Researcher: The target is a DUF982 domain-containing protein from an unclassified Mesorhizobium: MSGIAYPGDLALLKQVFDRVCAEAGISVSSEQAERLSMTAMALFSDGEFDEAVLYERLRLVARSLPRKDRA

The starting binder is a nanobody: QVQLQESGGGLVQPGGSLRLSCSASGSISSILLMGWYRQALGKQRELVANIFNDGKINYIDSVKGRFTISRDNAKNMVYLQMNSLKPEDTAVYFCNAVIHSRVPPPGIHEYWGQGTQVTVSS

Predicted structure:
């Protein structure tokens, strides 16, 4: 696959993103969620479409995001 | 509540050129991906080209070297320059965007334009 994102792949990305936000306690309306969404799309642009890999990488990124009360 | 509006379609002779434009407006925090799809009569909608927010660009093989996608982030615009048009490029062309919103509905959402007709005929 050339790394082209199709509508079905985007639904998967949204599903994984929503799940990670919920599990990490990150509001989808937050700046942290916006940064996470950019990271998720970067994985897509690099050709990563496997659900398990996307989930694990996003979960790790979510843990490393700065919190408002830490800054 | 994002609206995509296409423009620039029309009738052109084989070998001609057209430039499609798409503007995104509304409640936008980040545009993650924008692109163009097309649907010919009796066929399924197919990707033509897309451009990610990190600048990576993809084209399907049948348009490579003839079509150029570009983006103006300040204006939330995406363009498709179509050169050396062929009858097989005849289709309705749709703008697509994947957008993160921080206001309702928050999160990652996909939006589609209404489509613009491109007809390549003598």
């Amino acid at each position: 696959m050339s790394g082209i994102a199709y509508p079905g792949d985007l639904a998967l990305l949204k599903q994984v993103f929503d799940r990670v936000c919920a599990e990490a306690g990150i509001s989808v309306s937050s700046e942290q969620a916006e940064r996470l969404s950019m990271t998720a799309m970067a994985l897509f642009s690099d050709g990563e479409f496997d659900e398990a890999v996307l989930y694990e990488r996003l979960r790790l990124v979510a843990r490393s995001l700065p919190r408002k009360d830490r800054a | 509540q994002v609206q995509l509006q296409e423009s620039g379609g029309g009738l052109v002779q084989p070998g001609g050129s057209l430039r499609l434009s798409c503007s995104a407006s509304g409640s936008i925090s980040s545009i993650l991906l924008m692109g163009w799809y097309r649907q010919a009569l009796g066929k399924q909608r197919e990707l033509v080209a897309n451009i990610f927010n990190d600048g990576k660009i993809n084209y399907i093989d049948s348009v490579k070297g003839r079509f150029t996608i570009s983006r103006d982030n300040a204006k939330n615009m995406v363009y498709l320059q179509m050169n050396s048009l062929k009858p097989e490029d005849t289709a309705v062309y749709f703008c697509n965007a994947v957008i993160h919103s921080r206001v309702p509905p928050p999160g990652i959402h996909e939006y589609w334009g209404q489509g613009t007709q491109v007809t390549v005929s003598s």

Modeller: Every structure and binding outcome here is a computational prediction, and none comes from an experiment.

Researcher: Numbering sequentially along each chain, the first round changes the binder's asparagine 53 to phenylalanine and histidine 100 to tyrosine. What happens?

Modeller: The modelled interface improves, and this design becomes the parent. In CDR2, Asn53 only grazes the target's Met38, whereas Phe53 lies against Met38, Met41 and Ala42, a nonpolar patch suited to an aromatic ring. In CDR3, Tyr100 keeps the histidine's contacts with the target's Phe17, Ala33, Glu34 and Ser37, and its hydrogen bond to the Val28 backbone. The changes come together, so neither can take the credit.

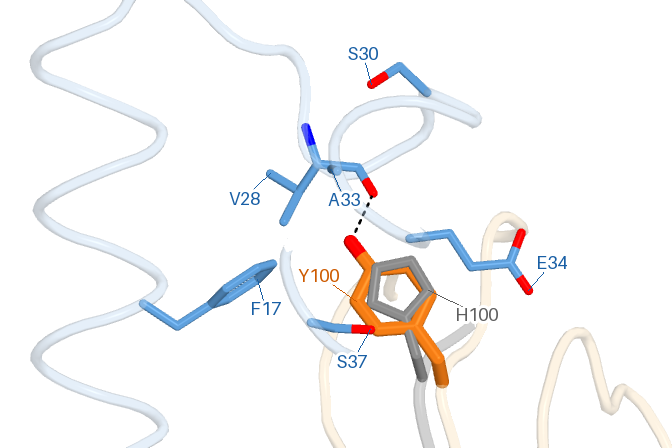
Histidine 100 to tyrosine, with the old side chain gray, the new one orange, and target residues including Phe17, Val28 and Glu34 blue. Here and below, any dashes link polar atoms that lie close in one sampled model; some don't hold up in repeat predictions, and the text doesn't count them.

Researcher: What about asparagine 58 to tryptophan, in CDR2?

Modeller: Predicted binding is unchanged, so the parent stays. Asn58 just brushes the target's Ile4, and the larger tryptophan finds no lasting partner.

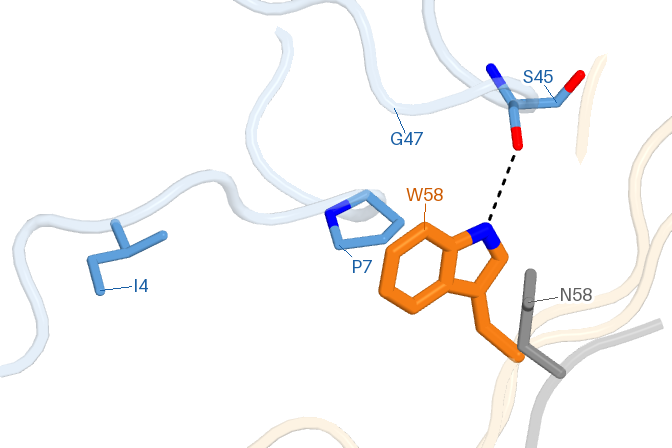
Asparagine 58 to tryptophan, with target Ile4, Pro7 and Ser45.

Researcher: And glutamate 110 to isoleucine, in CDR3?

Modeller: That is predicted to be advantageous and is carried forward. Both residues rest on the target's Leu10, but a hydrocarbon side chain probably suits that neighbour better than a charged one. Nearby, the binder's Ile108 gains a backbone hydrogen bond to target Lys14, and framework Tyr37 meets target Pro7.

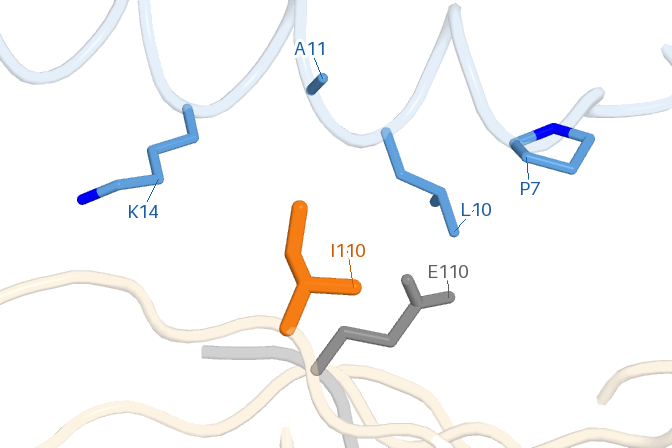
Glutamate 110 to isoleucine, with target Leu10, Ala11 and Lys14.

Researcher: Next, leucine 32 to asparagine, in CDR1, with isoleucine 110 to phenylalanine?

Modeller: The modelled interface deteriorates sharply, and both are dropped. Asn32 keeps the target's Met41 and hydrogen-bonds to Ser37, but gives up leucine's contact with Met38. Phe110 reaches beyond the target's Leu10 to Ala11 and Lys14. Lost nonpolar packing or an oversized ring could be responsible; this pair cannot tell us which.

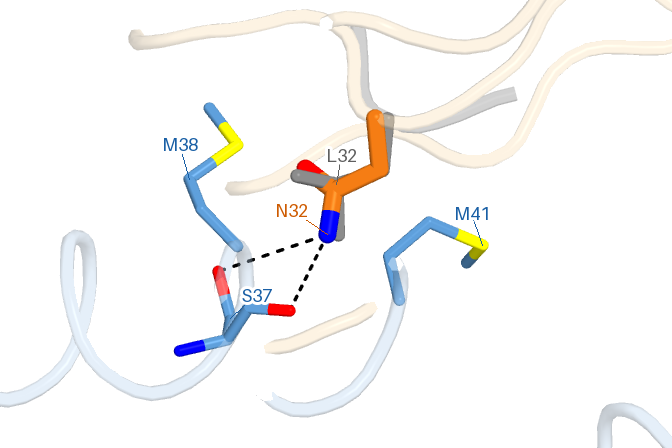
Leucine 32 to asparagine, with target Ser37, Met38 and Met41.

Researcher: How does glycine 107 to lysine fare, in CDR3?

Modeller: Predicted binding is reduced, so glycine stays. It hardly reaches the target's Val28, while lysine lies against Asp18. However, the binder's Tyr100 and Arg102 lose their hydrogen bonds to the target backbone at Val28 and Ser29, with Tyr100 switching to Ser30. The loop may need glycine's flexibility to sit well.

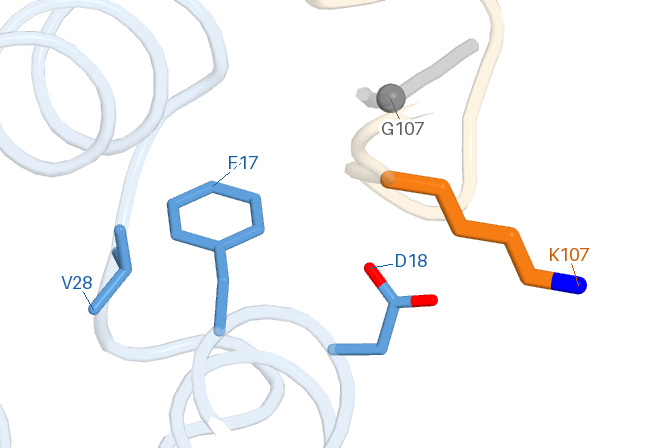
Glycine 107 to lysine, with target Phe17, Asp18 and Val28.

Researcher: What does leucine 33 to alanine do, in CDR1?

Modeller: Predicted binding is improved, making this the new parent. Alanine still touches the target's Met41, as leucine does. In the framework, Gln44 now meets target Tyr6, and Glu46 meets both Ile4 and Tyr6. Removing bulk may let the nanobody settle more snugly.

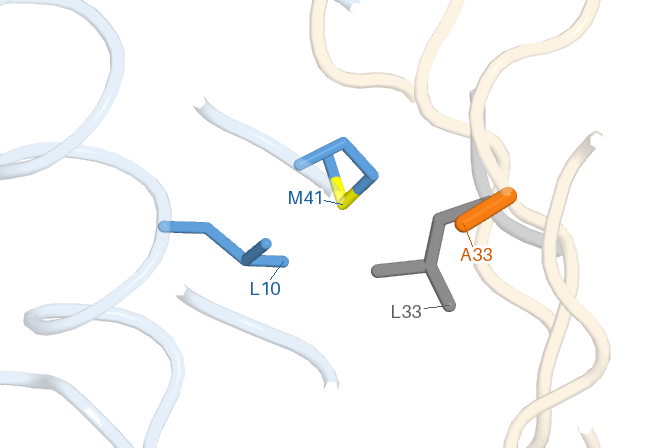
Leucine 33 to alanine, with target Leu10 and Met41.

Researcher: Suppose we combine leucine 32 to phenylalanine with lysine 56 to methionine, in CDR2?

Modeller: The pair is predicted to be severely damaging and is discarded. Phe32 covers the same target residues as leucine: Ser37, Met38 and Met41. Uncharged Met56 forfeits lysine's salt bridge to target Asp46 and hydrogen bond to the Ser45 backbone. The binder's Phe53 also leaves Met41. Crowding and lost polar bonds are both plausible causes.

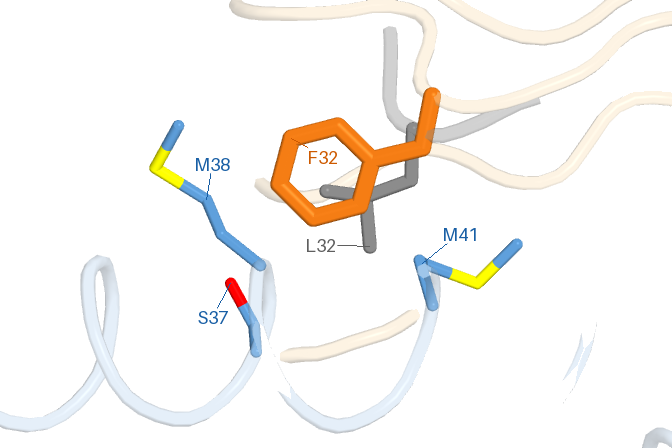
Leucine 32 to phenylalanine, with target Ser37, Met38 and Met41.

Researcher: And tyrosine 100 to phenylalanine?

Modeller: It is predicted to be tolerated, with no gain, so tyrosine remains. The ring still sits against the target's Phe17, Ala33, Glu34 and Ser37, but the hydrogen bond to Val28 disappears. That suggests the packing matters more than the hydroxyl.

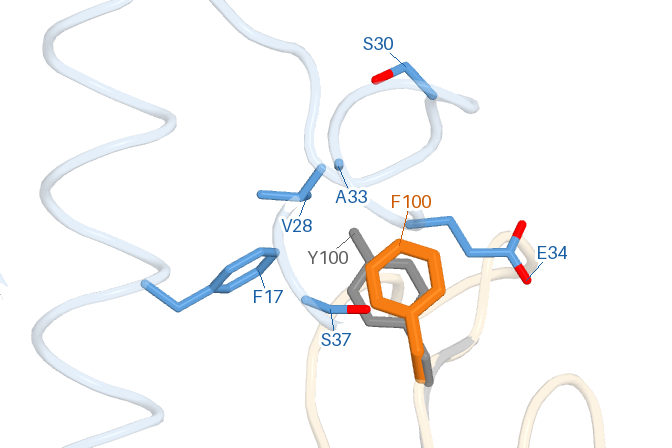
Tyrosine 100 to phenylalanine, with target Phe17, Val28, Ala33, Glu34 and Ser37.

Researcher: What about isoleucine 110 to leucine?

Modeller: The modelled interface deteriorates, and the parent keeps isoleucine. Both isomers touch the target's Leu10 and Lys14, so the contacts do not explain the difference. Isoleucine's branching next to the backbone may better suit the local shape.

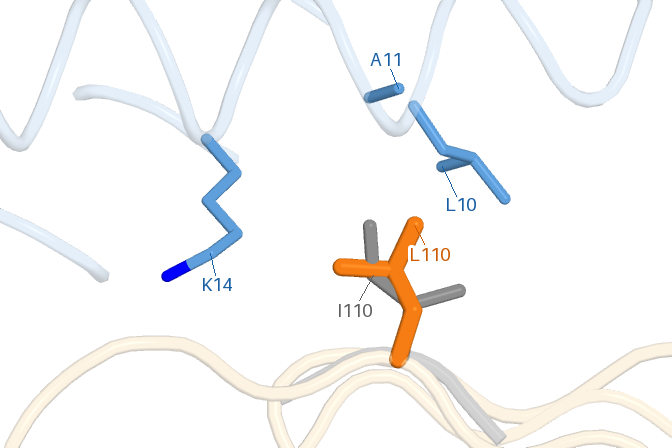
Isoleucine 110 to leucine, with target Leu10, Ala11 and Lys14.

Researcher: This round pairs arginine 102 to lysine with proline 106 to aspartate, both in CDR3. The result?

Modeller: Predicted binding is about the same, and neither is adopted. Lys102 preserves the salt bridge to target Glu34 but lacks arginine's contacts with Ser29, Ser30 and Glu31. Asp106 rests on the target's Val28 and Ser29, just as proline does.

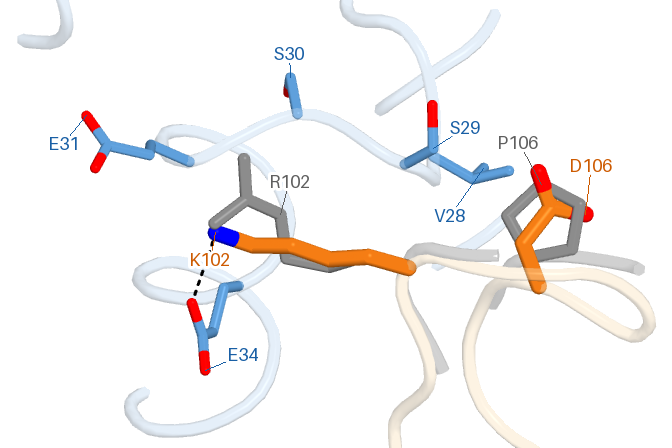
Arginine 102 to lysine and proline 106 to aspartate, with target Val28, Ser29 and Glu34.

Researcher: Does serine 30 to threonine, in CDR1, make a difference?

Modeller: Predicted binding holds steady, and serine is retained. Either hydroxyl can hydrogen-bond to the target's Glu34. The binder's Arg102 loses some contacts nearby, at no evident cost.

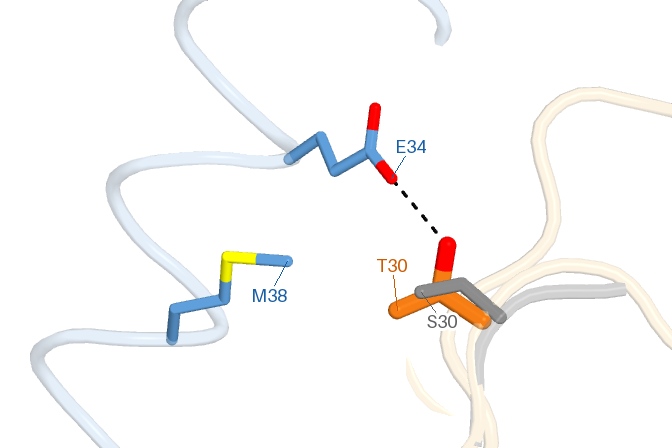
Serine 30 to threonine, with target Glu34 and Met38.

Researcher: And leucine 32 to aspartate?

Modeller: That is predicted to be damaging, so leucine stays. Of leucine's target partners, Ser37, Met38 and Met41, aspartate keeps only Met41. The binder's Ser30 also loses its bond to Glu34, and Phe53 slips off Met41. A short, charged side chain is probably a poor match for these methionines.

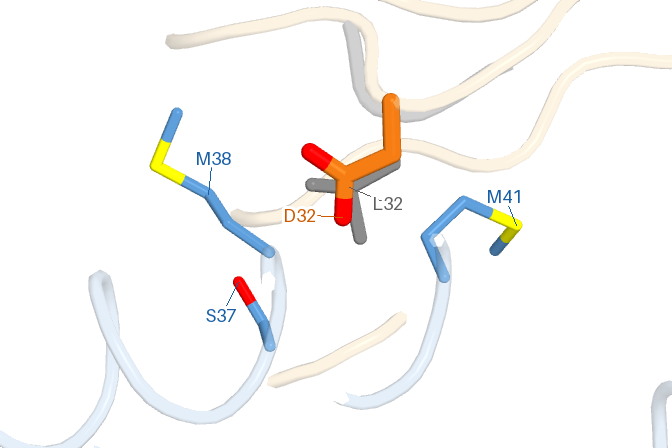
Leucine 32 to aspartate, with target Ser37, Met38 and Met41.

Researcher: How about tyrosine 59 to serine, in CDR2?

Modeller: The change is predicted to be tolerated but is not kept. Tyr59 only skims the target's Met1 and serine makes no stable contact, so there seems little to lose.

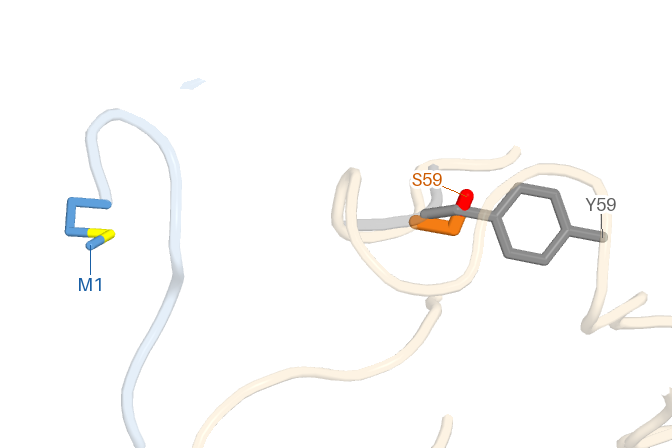
Tyrosine 59 to serine, with target Met1.

Researcher: What happens with isoleucine 110 to proline?

Modeller: Predicted binding is greatly reduced, and the parent stands. Proline loses the target's Leu10 and Lys14. Framework Tyr37 and Gln44 also part from target Tyr6, and Arg45 from Pro7. Proline's rigid backbone may distort the end of CDR3 and disturb the neighbouring surface.

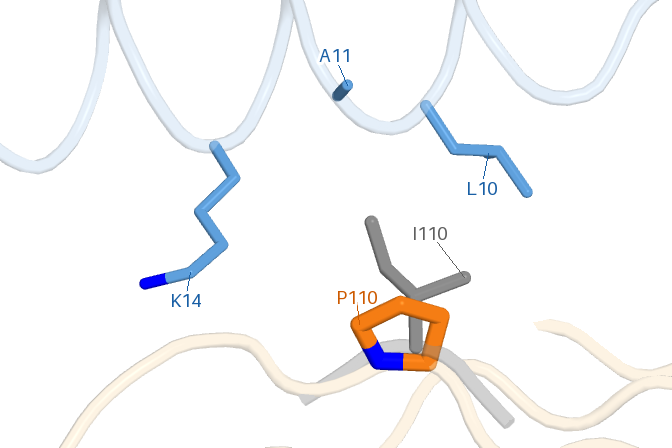
Isoleucine 110 to proline, with target Leu10, Ala11 and Lys14.

Researcher: And phenylalanine 53 to tyrosine?

Modeller: The modelled interface is no better or worse, so phenylalanine stays. Tyrosine keeps the packing on the target's Met38 and Met41 and adds a hydrogen bond to the Met38 backbone. That bond may merely repay the cost of taking a hydroxyl out of water.

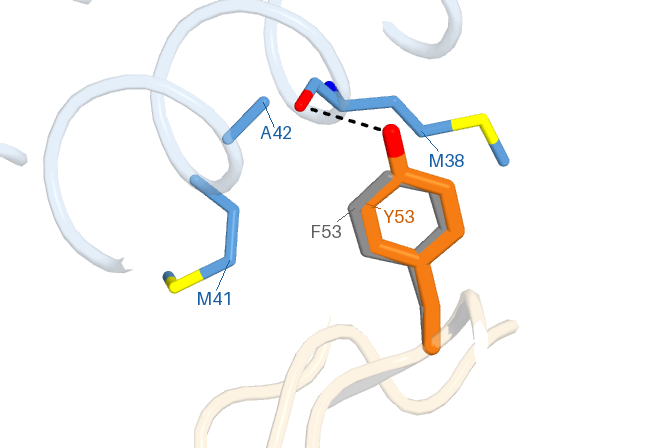
Phenylalanine 53 to tyrosine, with target Met38, Met41 and Ala42.

Researcher: What of asparagine 96 to alanine with arginine 102 to phenylalanine, both in CDR3?

Modeller: Together they are predicted to be highly damaging, and neither is retained. Asn96 has only a marginal contact with target Leu10, and alanine has no steady one. Phe102 still lies against the target's Ser29, Ser30 and Glu34, but loses the Glu34 salt bridge and the Ser29 hydrogen bond. The missing charge is a plausible cause, though Asn96 could also be supporting the loop.

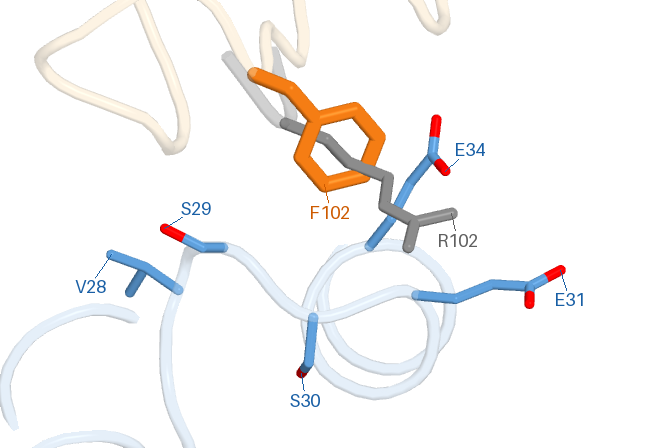
Arginine 102 to phenylalanine, with target Ser29, Ser30, Glu31 and Glu34.

Researcher: And arginine 102 to lysine on its own?

Modeller: Predicted binding is unchanged, and arginine remains. Lysine again holds the salt bridge to target Glu34 while giving up Ser29, Ser30 and Glu31. This suggests the positive charge matters more than arginine's wider reach.

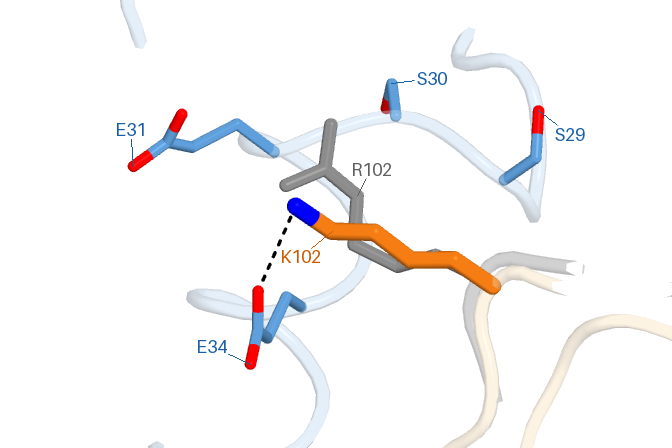
Arginine 102 to lysine, with target Ser29, Ser30, Glu31 and Glu34.

Researcher: Which design is best overall?

Modeller: The one carrying leucine 33 to alanine, asparagine 53 to phenylalanine, histidine 100 to tyrosine and glutamate 110 to isoleucine. Its predicted binding is greatly improved over the start, and its interface is modelled with confidence.

Its sequence is: QVQLQESGGGLVQPGGSLRLSCSASGSISSILAMGWYRQALGKQRELVANIFFDGKINYIDSVKGRFTISRDNAKNMVYLQMNSLKPEDTAVYFCNAVIYSRVPPPGIHIYWGQGTQVTVSS

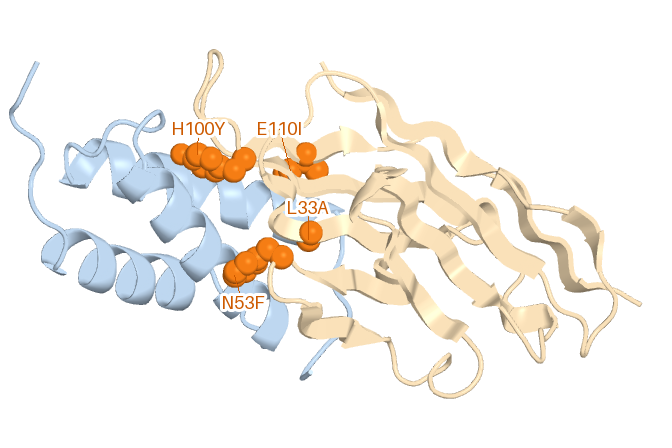
The whole final complex, with the target pale blue, the binder pale orange and the side chains that differ from the start as orange spheres.

Researcher: So what does this target want from a binder?

Modeller: The predictions favor nonpolar side chains of the right shape. Around the target's Met38 and Met41, that means leucine at binder position 32, a small alanine at 33, and phenylalanine or tyrosine at 53. Either ring also serves at 100, beside target Phe17, while isoleucine is preferred at 110, against target Leu10 and Lys14.

The favored designs also keep a positive charge at 102 and a hydroxyl at 30, both facing target Glu34, and Lys56 facing target Asp46, although the charges are only ever removed alongside another change. Binder Phe52, Val98 and Ile108 and the framework contacts near the target's N-terminus complete the interface, but are not varied.

The predictions argue against aspartate at 32, lysine in place of Gly107, and glutamate, leucine or especially proline at 110. The changes at 58 and 59 offer no predicted gain, and an extra contact or hydrogen bond does not by itself make a better design.